The target is a C_GCAxxG_C_C family protein from Eubacteriales.

Target sequence: MLKDVAKKYYLNGYNCAEAMLYAGDEYYQLGLDKSIFKVMAGFGGGVNTEDLCGVVSGSVALLGVLFVEKNAYGSEHIKELTKEFIEAFKKTKGSMNCKELKDQYRDEKEKCSCVVESGAAVLEEIIKGFQKTKETTM

Starting minibinder: MLKSAEDLVQEVAELVMGNILPMIILENSYLLRNQVRRAAERRGDKELEAYLSDDKNMDAAVKELKKELKRRAKARQ

Computed backbone of the complex, before any changes:
Amino acid sequence: MLKDVAKKYYLNGYNCAEAMLYAGDEYYQLGLDKSIFKVMAGFGGGVNTEDLCGVVSGSVALLGVLFVEKNAYGSEHIKELTKEFIEAFKKTKGSMNCKELKDQYRDEKEKCSCVVESGAAVLEEIIKGFQKTKETTM
Amino acid sequence: MLKSAEDLVQEVAELVMGNILPMIILENSYLLRNQVRRAAERRGDKELEAYLSDDKNMDAAVKELKKELKRRAKARQ
């Protein structure tokens, strides 16, 4: 499952934003250029200000990798899918704010791994749901 | 198209069809270019890598890959 791979990276030296993209690359065998992961380094720790959760920014980045060929406005699905992710993530975890999520979910040993797992689970379900929608419109 | 590139397209098509991602997501040209590039690198074929470093040649390979993926997807239905 995507969540298990994301937790693996998160607990092995990567921040939550990095972990989401590394997990997507490994789990889906995307063949991403290694330089793309450097882009995510600054999104950890809620953009290092305890604001936007790195699981959110990392998940949105992965959606971009999967659904954007040229640019945002040329993508048929990126806007809708990011909104869907955000709505589902907020329904599951109650917030997108790093400080609020840390206050609720941070564990002494596993840090925010349950937030990472939840974000990855929501993301995998969105990806599965997208396939089902396209199969019925064949 | 270089014969080794035609052969690579068939290899990549098989790998993509075995991926857990839905075909409709994987037929993204950005992702297919990544798959073709990595497959060529795995072979260590310097002539093939140089051939595919030209965007026209890579675009042609990706176009053929998309055709092959559609063919295989229909055969699976």

Every structure and change in binding described here is a computer prediction rather than an experimental observation.

The first round makes the substitutions Q35P and Q77A. The binder's Gln35, in helix 3, hydrogen-bonds to the backbone of target Gln29 and Leu30, while its terminal Gln77 only grazes target Met138. The predicted effect on binding is unfavorable. No reliable bound structure emerges, though proline plausibly strains the helix and cannot donate those hydrogen bonds.

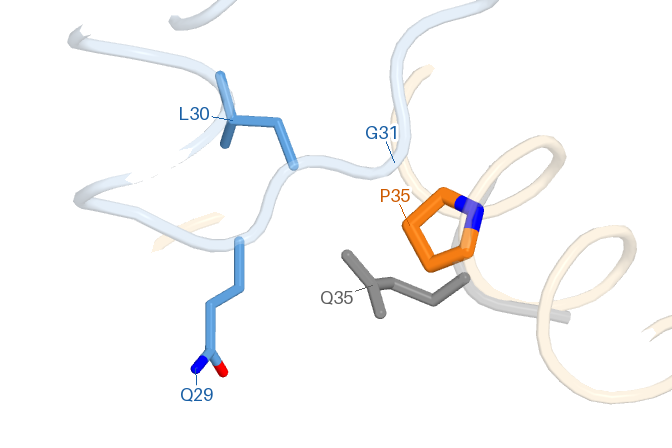
Q35P, overlaid on the earlier pose, near target Gln29, Leu30 and Gly31, with the old side chain gray, the new one orange and target residues blue. Throughout, dashed lines are the polar contacts of just the one model drawn; only those that persist from model to model count as bonds in the text.

Next come L31F and R38N in helix 3, where the binder's Leu31 rests against target Leu30 and Leu66, and its Arg38 against target Gly31. If these are built in, the target is expected to find the binder a looser partner. The variant's placement is uncertain, so crowding by the larger phenylalanine is only a guess.

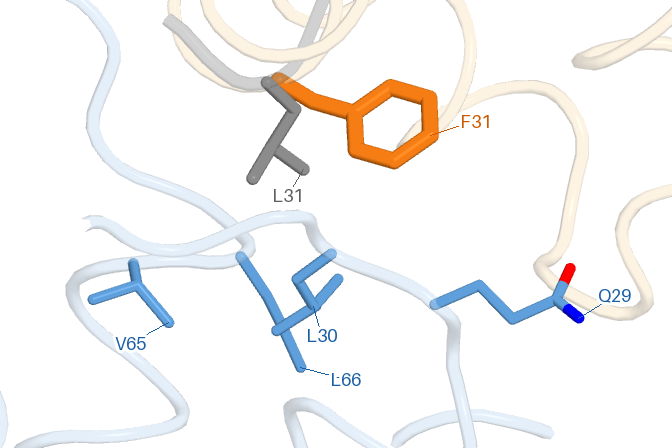
L31F near target Leu30, Val65 and Leu66.

P22I and I24Y alter helix 2. The binder's Pro22 contacts target Ile127 and Gln131, and its Ile24 contacts target Phe130 and Lys134. With both in place, the target is predicted to be engaged less well. Again there is no trustworthy pose to explain why, and the starting design stays.

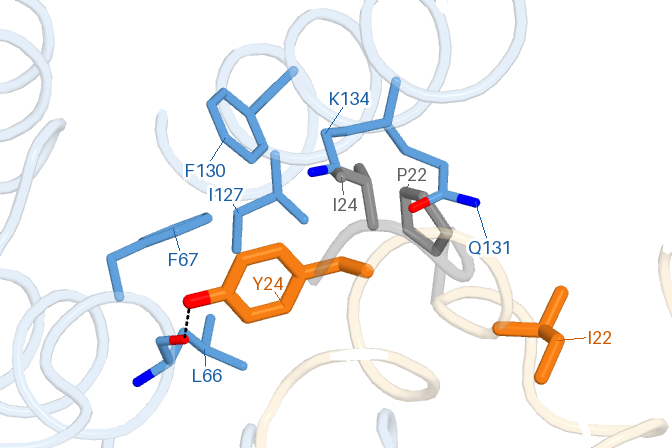
P22I and I24Y near target Ile127, Phe130, Gln131 and Lys134.

The following round pairs I20E with P22R. The binder's Ile20, in a loop, lies against target Tyr27 and Tyr28, and Pro22 still meets target Ile127 and Gln131. Modelled binding rises sharply, making this the best design so far. The new Arg22 forms a salt bridge with target Glu135, and the binder's Met23 gains a backbone hydrogen bond to target Gln131 and packing against Lys134 and Glu135. The new Glu20 keeps target Tyr28 but sits near the like-charged Glu124. A better fit along this target helix may outweigh that repulsion, though neither substitution can be credited alone.

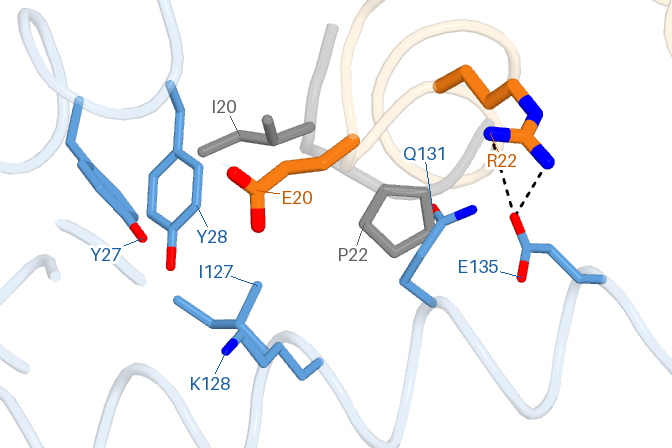
I20E and P22R near target Tyr27, Tyr28, Gln131 and Glu135.

R22Y and R38M then replace the arginine that pairs with target Glu135 and the one that now hydrogen-bonds to target Gln29 and covers Gly31. Predicted affinity increases, and both are carried forward. The binder's Tyr22 packs against target Glu135, its Met38 stays on target Gly31, and its Asn34 gains hydrogen bonds to the backbone of target Leu30 and Gly31, although its Gln35 loses the bond to Leu30. Uncharged packing may suit these sites because burying a charge means stripping away its water.

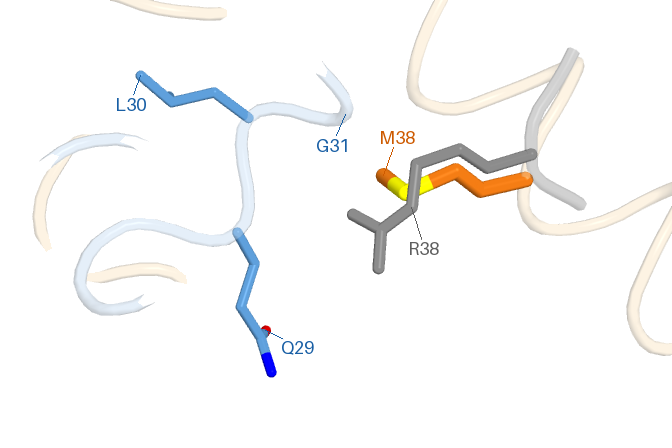
R38M near target Gln29, Leu30 and Gly31.

Next are L15V and S29T. The binder's Leu15, in helix 1, has no lasting target contact, while its Ser29, at the start of helix 3, touches target Glu69 and hydrogen-bonds to it through backbone and side chain. The computed effect is favorable, so this becomes the best design so far. Val15 remains off the interface and Thr29 keeps the hydrogen bonds, while the binder's Tyr30 now packs against and hydrogen-bonds to target Asp33. A subtle repositioning of helix 3 could be responsible, but the two contributions are not separated.

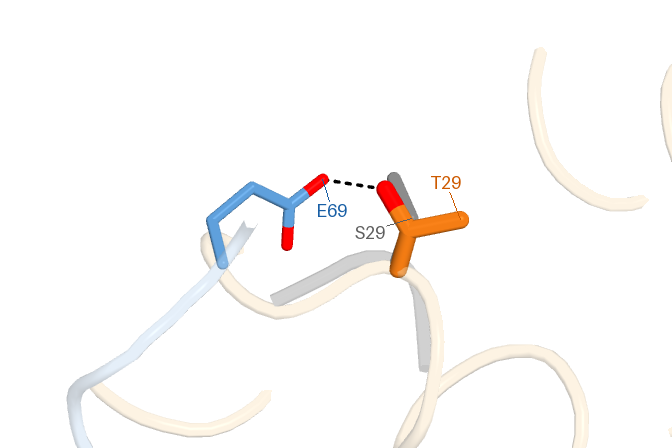
S29T beside target Glu69.

L21V and R37N follow. The binder's loop residue Leu21 now nestles among target Tyr28, Leu66 and Ile127, and its Arg37, in helix 3, hydrogen-bonds to the backbone of target Gly31. With these built in, the target is expected to find a looser partner, so they are dropped. Of those target residues, Val21 reaches only Tyr28, and Asn37 holds on to none. Both side chains may simply be too short.

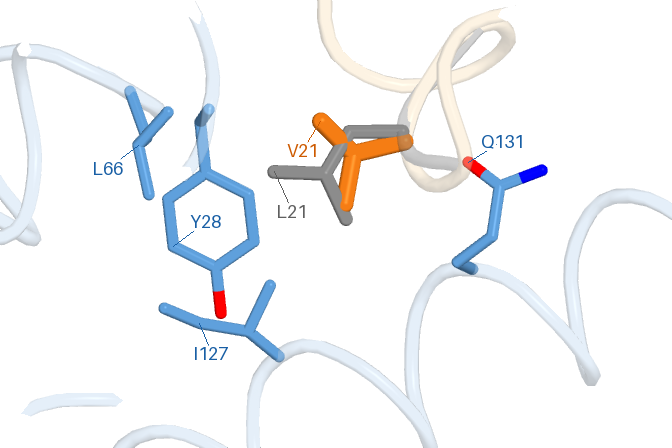
L21V near target Tyr28, Leu66 and Ile127.

Q35L and R37K replace binder side chains that hydrogen-bond to the backbone of target Gln29 and Gly31, respectively. With them in place, the target is predicted to be engaged far less well than by the best design so far. Leu35 only brushes the loop, Lys37 makes no steady contact, and the binder's Tyr30 loses its bonds to target Asp33. The exposed backbone probably needs well-placed donors: leucine's side chain has none, and lysine lacks arginine's broad, flat donor group.

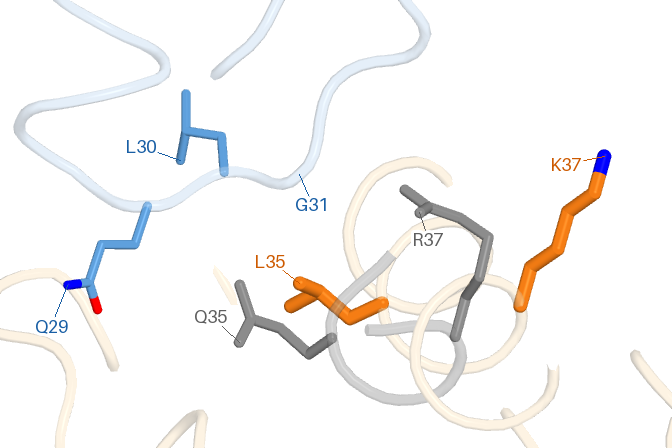
Q35L and R37K near target Gln29, Leu30 and Gly31.

In the next round, L31V and M38S change the binder's leucine against target Leu30 and Leu66 and its methionine over target Gly31. Modelled binding drops steeply. Val31 and Ser38 hardly reach the target, and the binder's Asn34 loses its bond to target Leu30. A new salt bridge from binder Lys66 to target Glu69 apparently cannot repay the lost nonpolar packing.

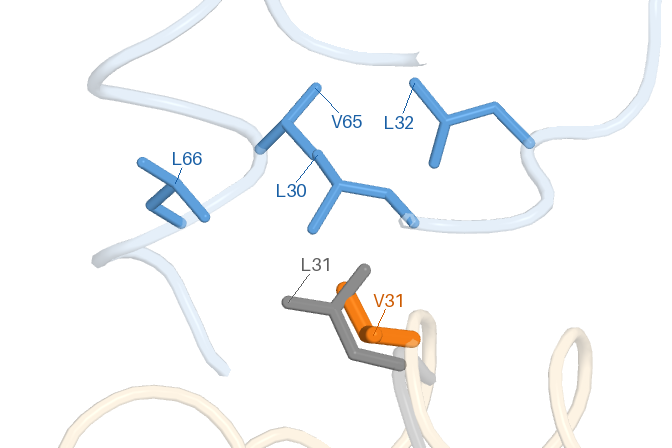
L31V near target Leu30, Val65 and Leu66.

Y22P and Q35H replace the binder's tyrosine on target Glu135 and its glutamine bonded to the backbone of target Gln29. Predicted affinity decreases greatly. Pro22 contacts target Gln131 instead of Glu135, while His35 preserves the hydrogen bond. This points tentatively to position 22, which also held proline in the starting design, but histidine may share the blame.

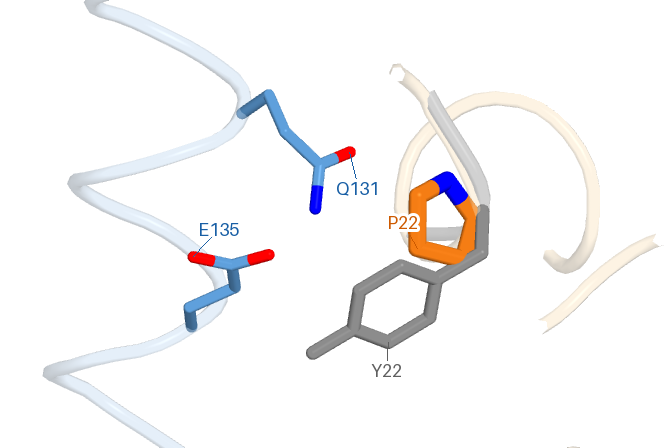
Y22P near target Gln131 and Glu135.

L21I and T29S come next, changing the binder's leucine among target Tyr28, Leu66 and Ile127 and its threonine bonded to target Glu69. The computed effect is about neutral, and the best design so far is retained. Ser29 keeps the hydrogen bonds. Ile21 touches only target Tyr28, and the binder's Tyr30 loses bonds to target Asp33, but its Tyr22 gains bonds to target Gln131 and Glu135. These changes may offset one another, so a lost contact need not mean a net penalty.

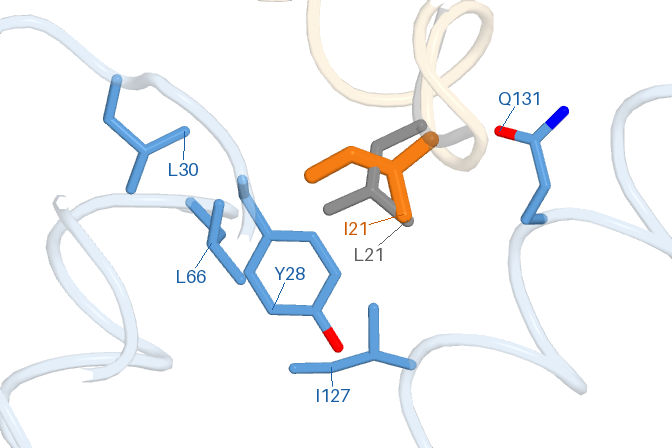
L21I near target Tyr28, Leu66 and Ile127.

Y22R is then combined with T29S, at the binder positions facing target Glu135 and Glu69, respectively. Given this pair, the target is expected to find the binder a looser partner. Arg22 restores the salt bridge and Ser29 keeps its bonds, but the binder's Tyr30 loosens from target Asp33 and its Ala73 leaves target Met138. Since serine was tolerated alongside Ile21, the likelier lesson is that tyrosine suits position 22 better than arginine.

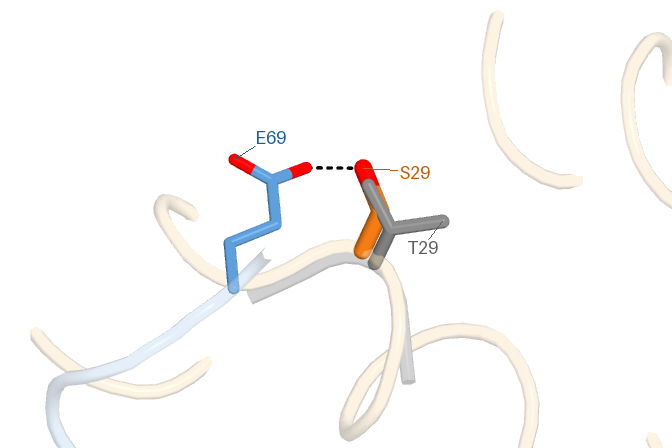
T29S beside target Glu69.

L21T and A73W act on the binder's leucine among target Tyr28, Leu66 and Ile127 and on its Ala73, which touches target Met138 from a C-terminal helix. With both in place, the target is predicted to be engaged less well than by the best design so far. Trp73 keeps that contact and adds packing and a hydrogen bond with target Glu135. Thr21 retains only target Tyr28, and the binder's Ile24 leaves target Gln131. A small polar residue in this nonpolar patch may cost more than tryptophan supplies.

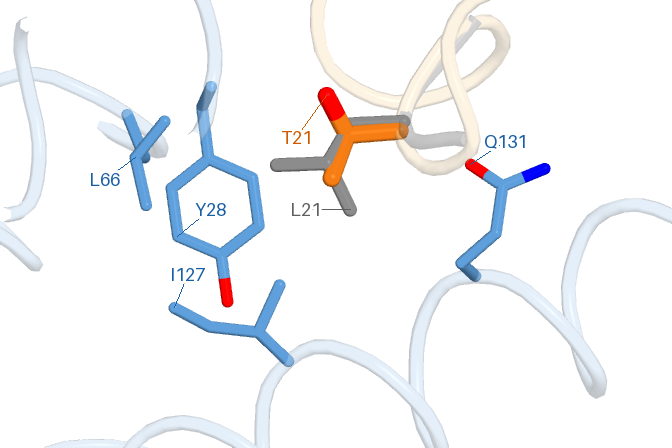
L21T near target Tyr28, Leu66 and Ile127.

L21M and Y22W alter the same leucine and the neighboring binder tyrosine on target Glu135. Modelled binding drops. Met21 contacts target Tyr28, Leu30 and Leu66 but not Ile127, and Trp22 hydrogen-bonds to target Glu135 and reaches Met138. However, the binder's Ile24 parts from target Gln131 and its Gln77 loses a bond to target Glu135, suggesting that the new shapes displace their neighbors.

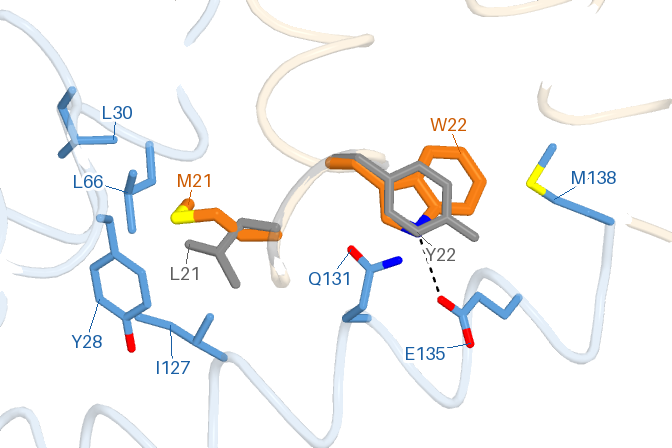
L21M and Y22W near target Tyr28, Leu66, Glu135 and Met138.

L21I returns with M38R, so the binder's leucine by target Tyr28 changes along with its methionine over target Gly31. Predicted affinity decreases. Ile21 again meets only target Tyr28, Arg38 regains hydrogen bonds to target Gln29, and the binder's Tyr30 lets go of target Asp33. Because isoleucine was tolerated alongside Ser29, arginine is the likelier cause; its bonds may not repay the cost of shedding water.

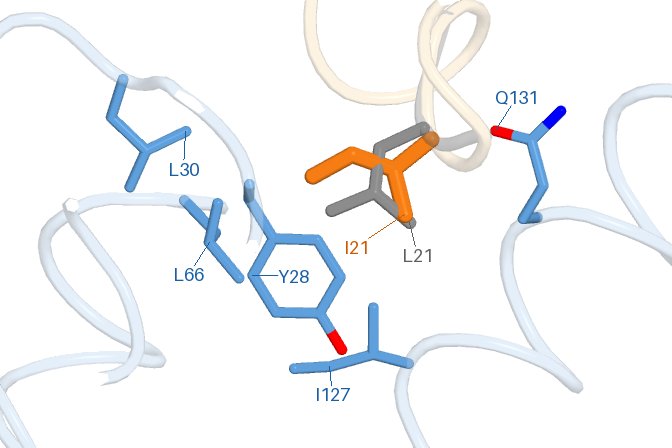
L21I near target Tyr28, Leu30, Leu66 and Ile127.

L21S is paired with T29S, again changing the binder's contacts with the target's Tyr28, Leu66 and Ile127 patch and with Glu69. The computed effect is strongly unfavorable. Ser29 keeps its bonds, Ser21 touches only target Tyr28, and the binder's Glu20 and Ile24 leave target Tyr28 and Gln131, respectively. This variant differs from the roughly neutral L21I and T29S variant only at position 21, which isolates serine there as the problem. Nonpolar bulk is probably what is missing.

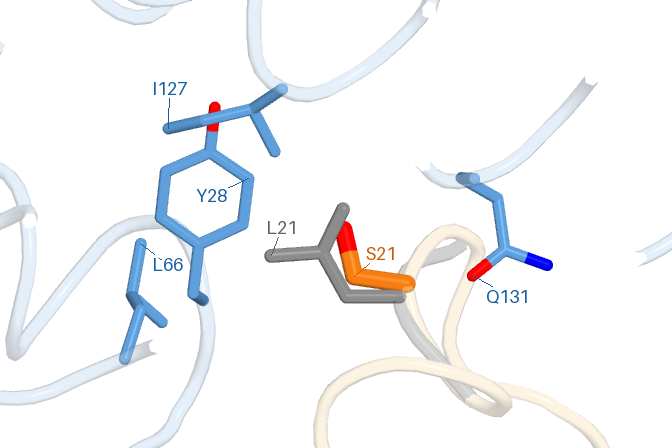
L21S near target Tyr28, Leu66 and Ile127.

L21H and Y30R replace that same leucine and the binder's Tyr30, which lies against target Leu32 and Asp33 and hydrogen-bonds to the latter. With these built in, the target is expected to find a much looser partner. His21 contacts target Tyr27 and Tyr28, Arg30 turns to target Glu69, and the binder's Tyr22 leaves target Glu135. The interface appears to shift, perhaps because neither polar replacement reproduces the original packing.

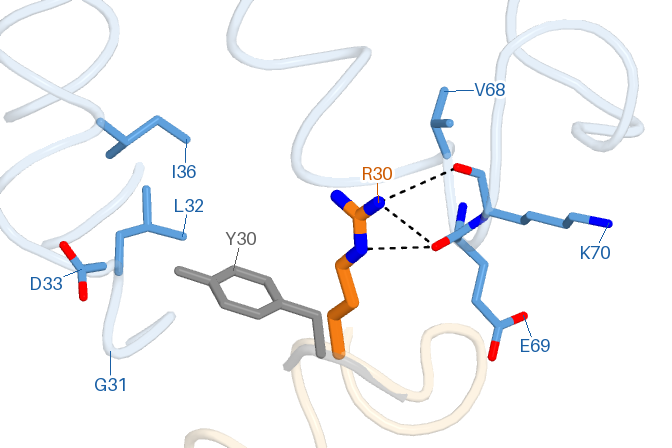
Y30R near target Leu32, Asp33 and Glu69.

E20F and Q77I change the binder's Glu20, against target Tyr28 and near Glu124, and its Gln77, now hydrogen-bonded to the backbone of target Glu135 and Met138. With both in place, the target is predicted to be engaged far less well than by the best design so far. Phe20 leaves target Tyr28 and merely skims Gln131, while Ile77 packs against target Glu135 and Met138 without the hydrogen bonds. These losses seem to outweigh any relief of charge repulsion.

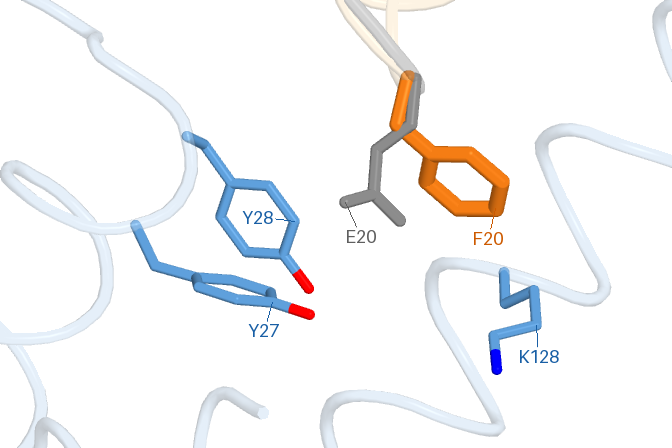
E20F near target Tyr27, Tyr28 and Lys128.

The best design overall carries L15V, I20E, P22Y, S29T and R38M. It has a confidently modelled interface and is predicted to bind far better than the starting design.

Final minibinder: MLKSAEDLVQEVAEVVMGNELYMIILENTYLLRNQVRMAAERRGDKELEAYLSDDKNMDAAVKELKKELKRRAKARQ

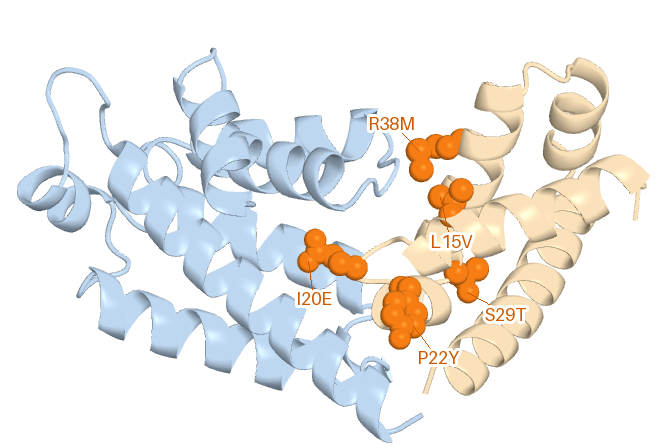
The final complex, with the target pale blue, the binder pale orange and side chains that differ from the start as orange spheres.

For this target, the predictions favor a sizeable aliphatic residue at binder position 21, facing target Tyr28, Leu66 and Ile127: leucine, or isoleucine alongside Ser29. They favor tyrosine at 22 against target Glu135, with binder Met23 and Ile24 gripping the region around target Gln131. Glutamate at 20 is accommodated despite target Glu124.

Along binder helix 3, they favor a hydroxyl at 29 for target Glu69, tyrosine at 30 by target Leu32 and Asp33, leucine at 31 against target Leu30 and Leu66, and methionine at 38 over target Gly31. Binder Asn34, Gln35 and Arg37 supply donors to the backbone of the target loop from Gln29 to Gly31, and binder Gln77 does likewise near target Met138.

The predictions disfavor small or polar residues at binder position 21, shrinking 31 and 38 together, removing those donors, and returning to arginine at 22 or 38 merely to gain polar contacts. Because substitutions came in pairs, most of these preferences remain inferences, with the cost of serine at 21 the most directly supported.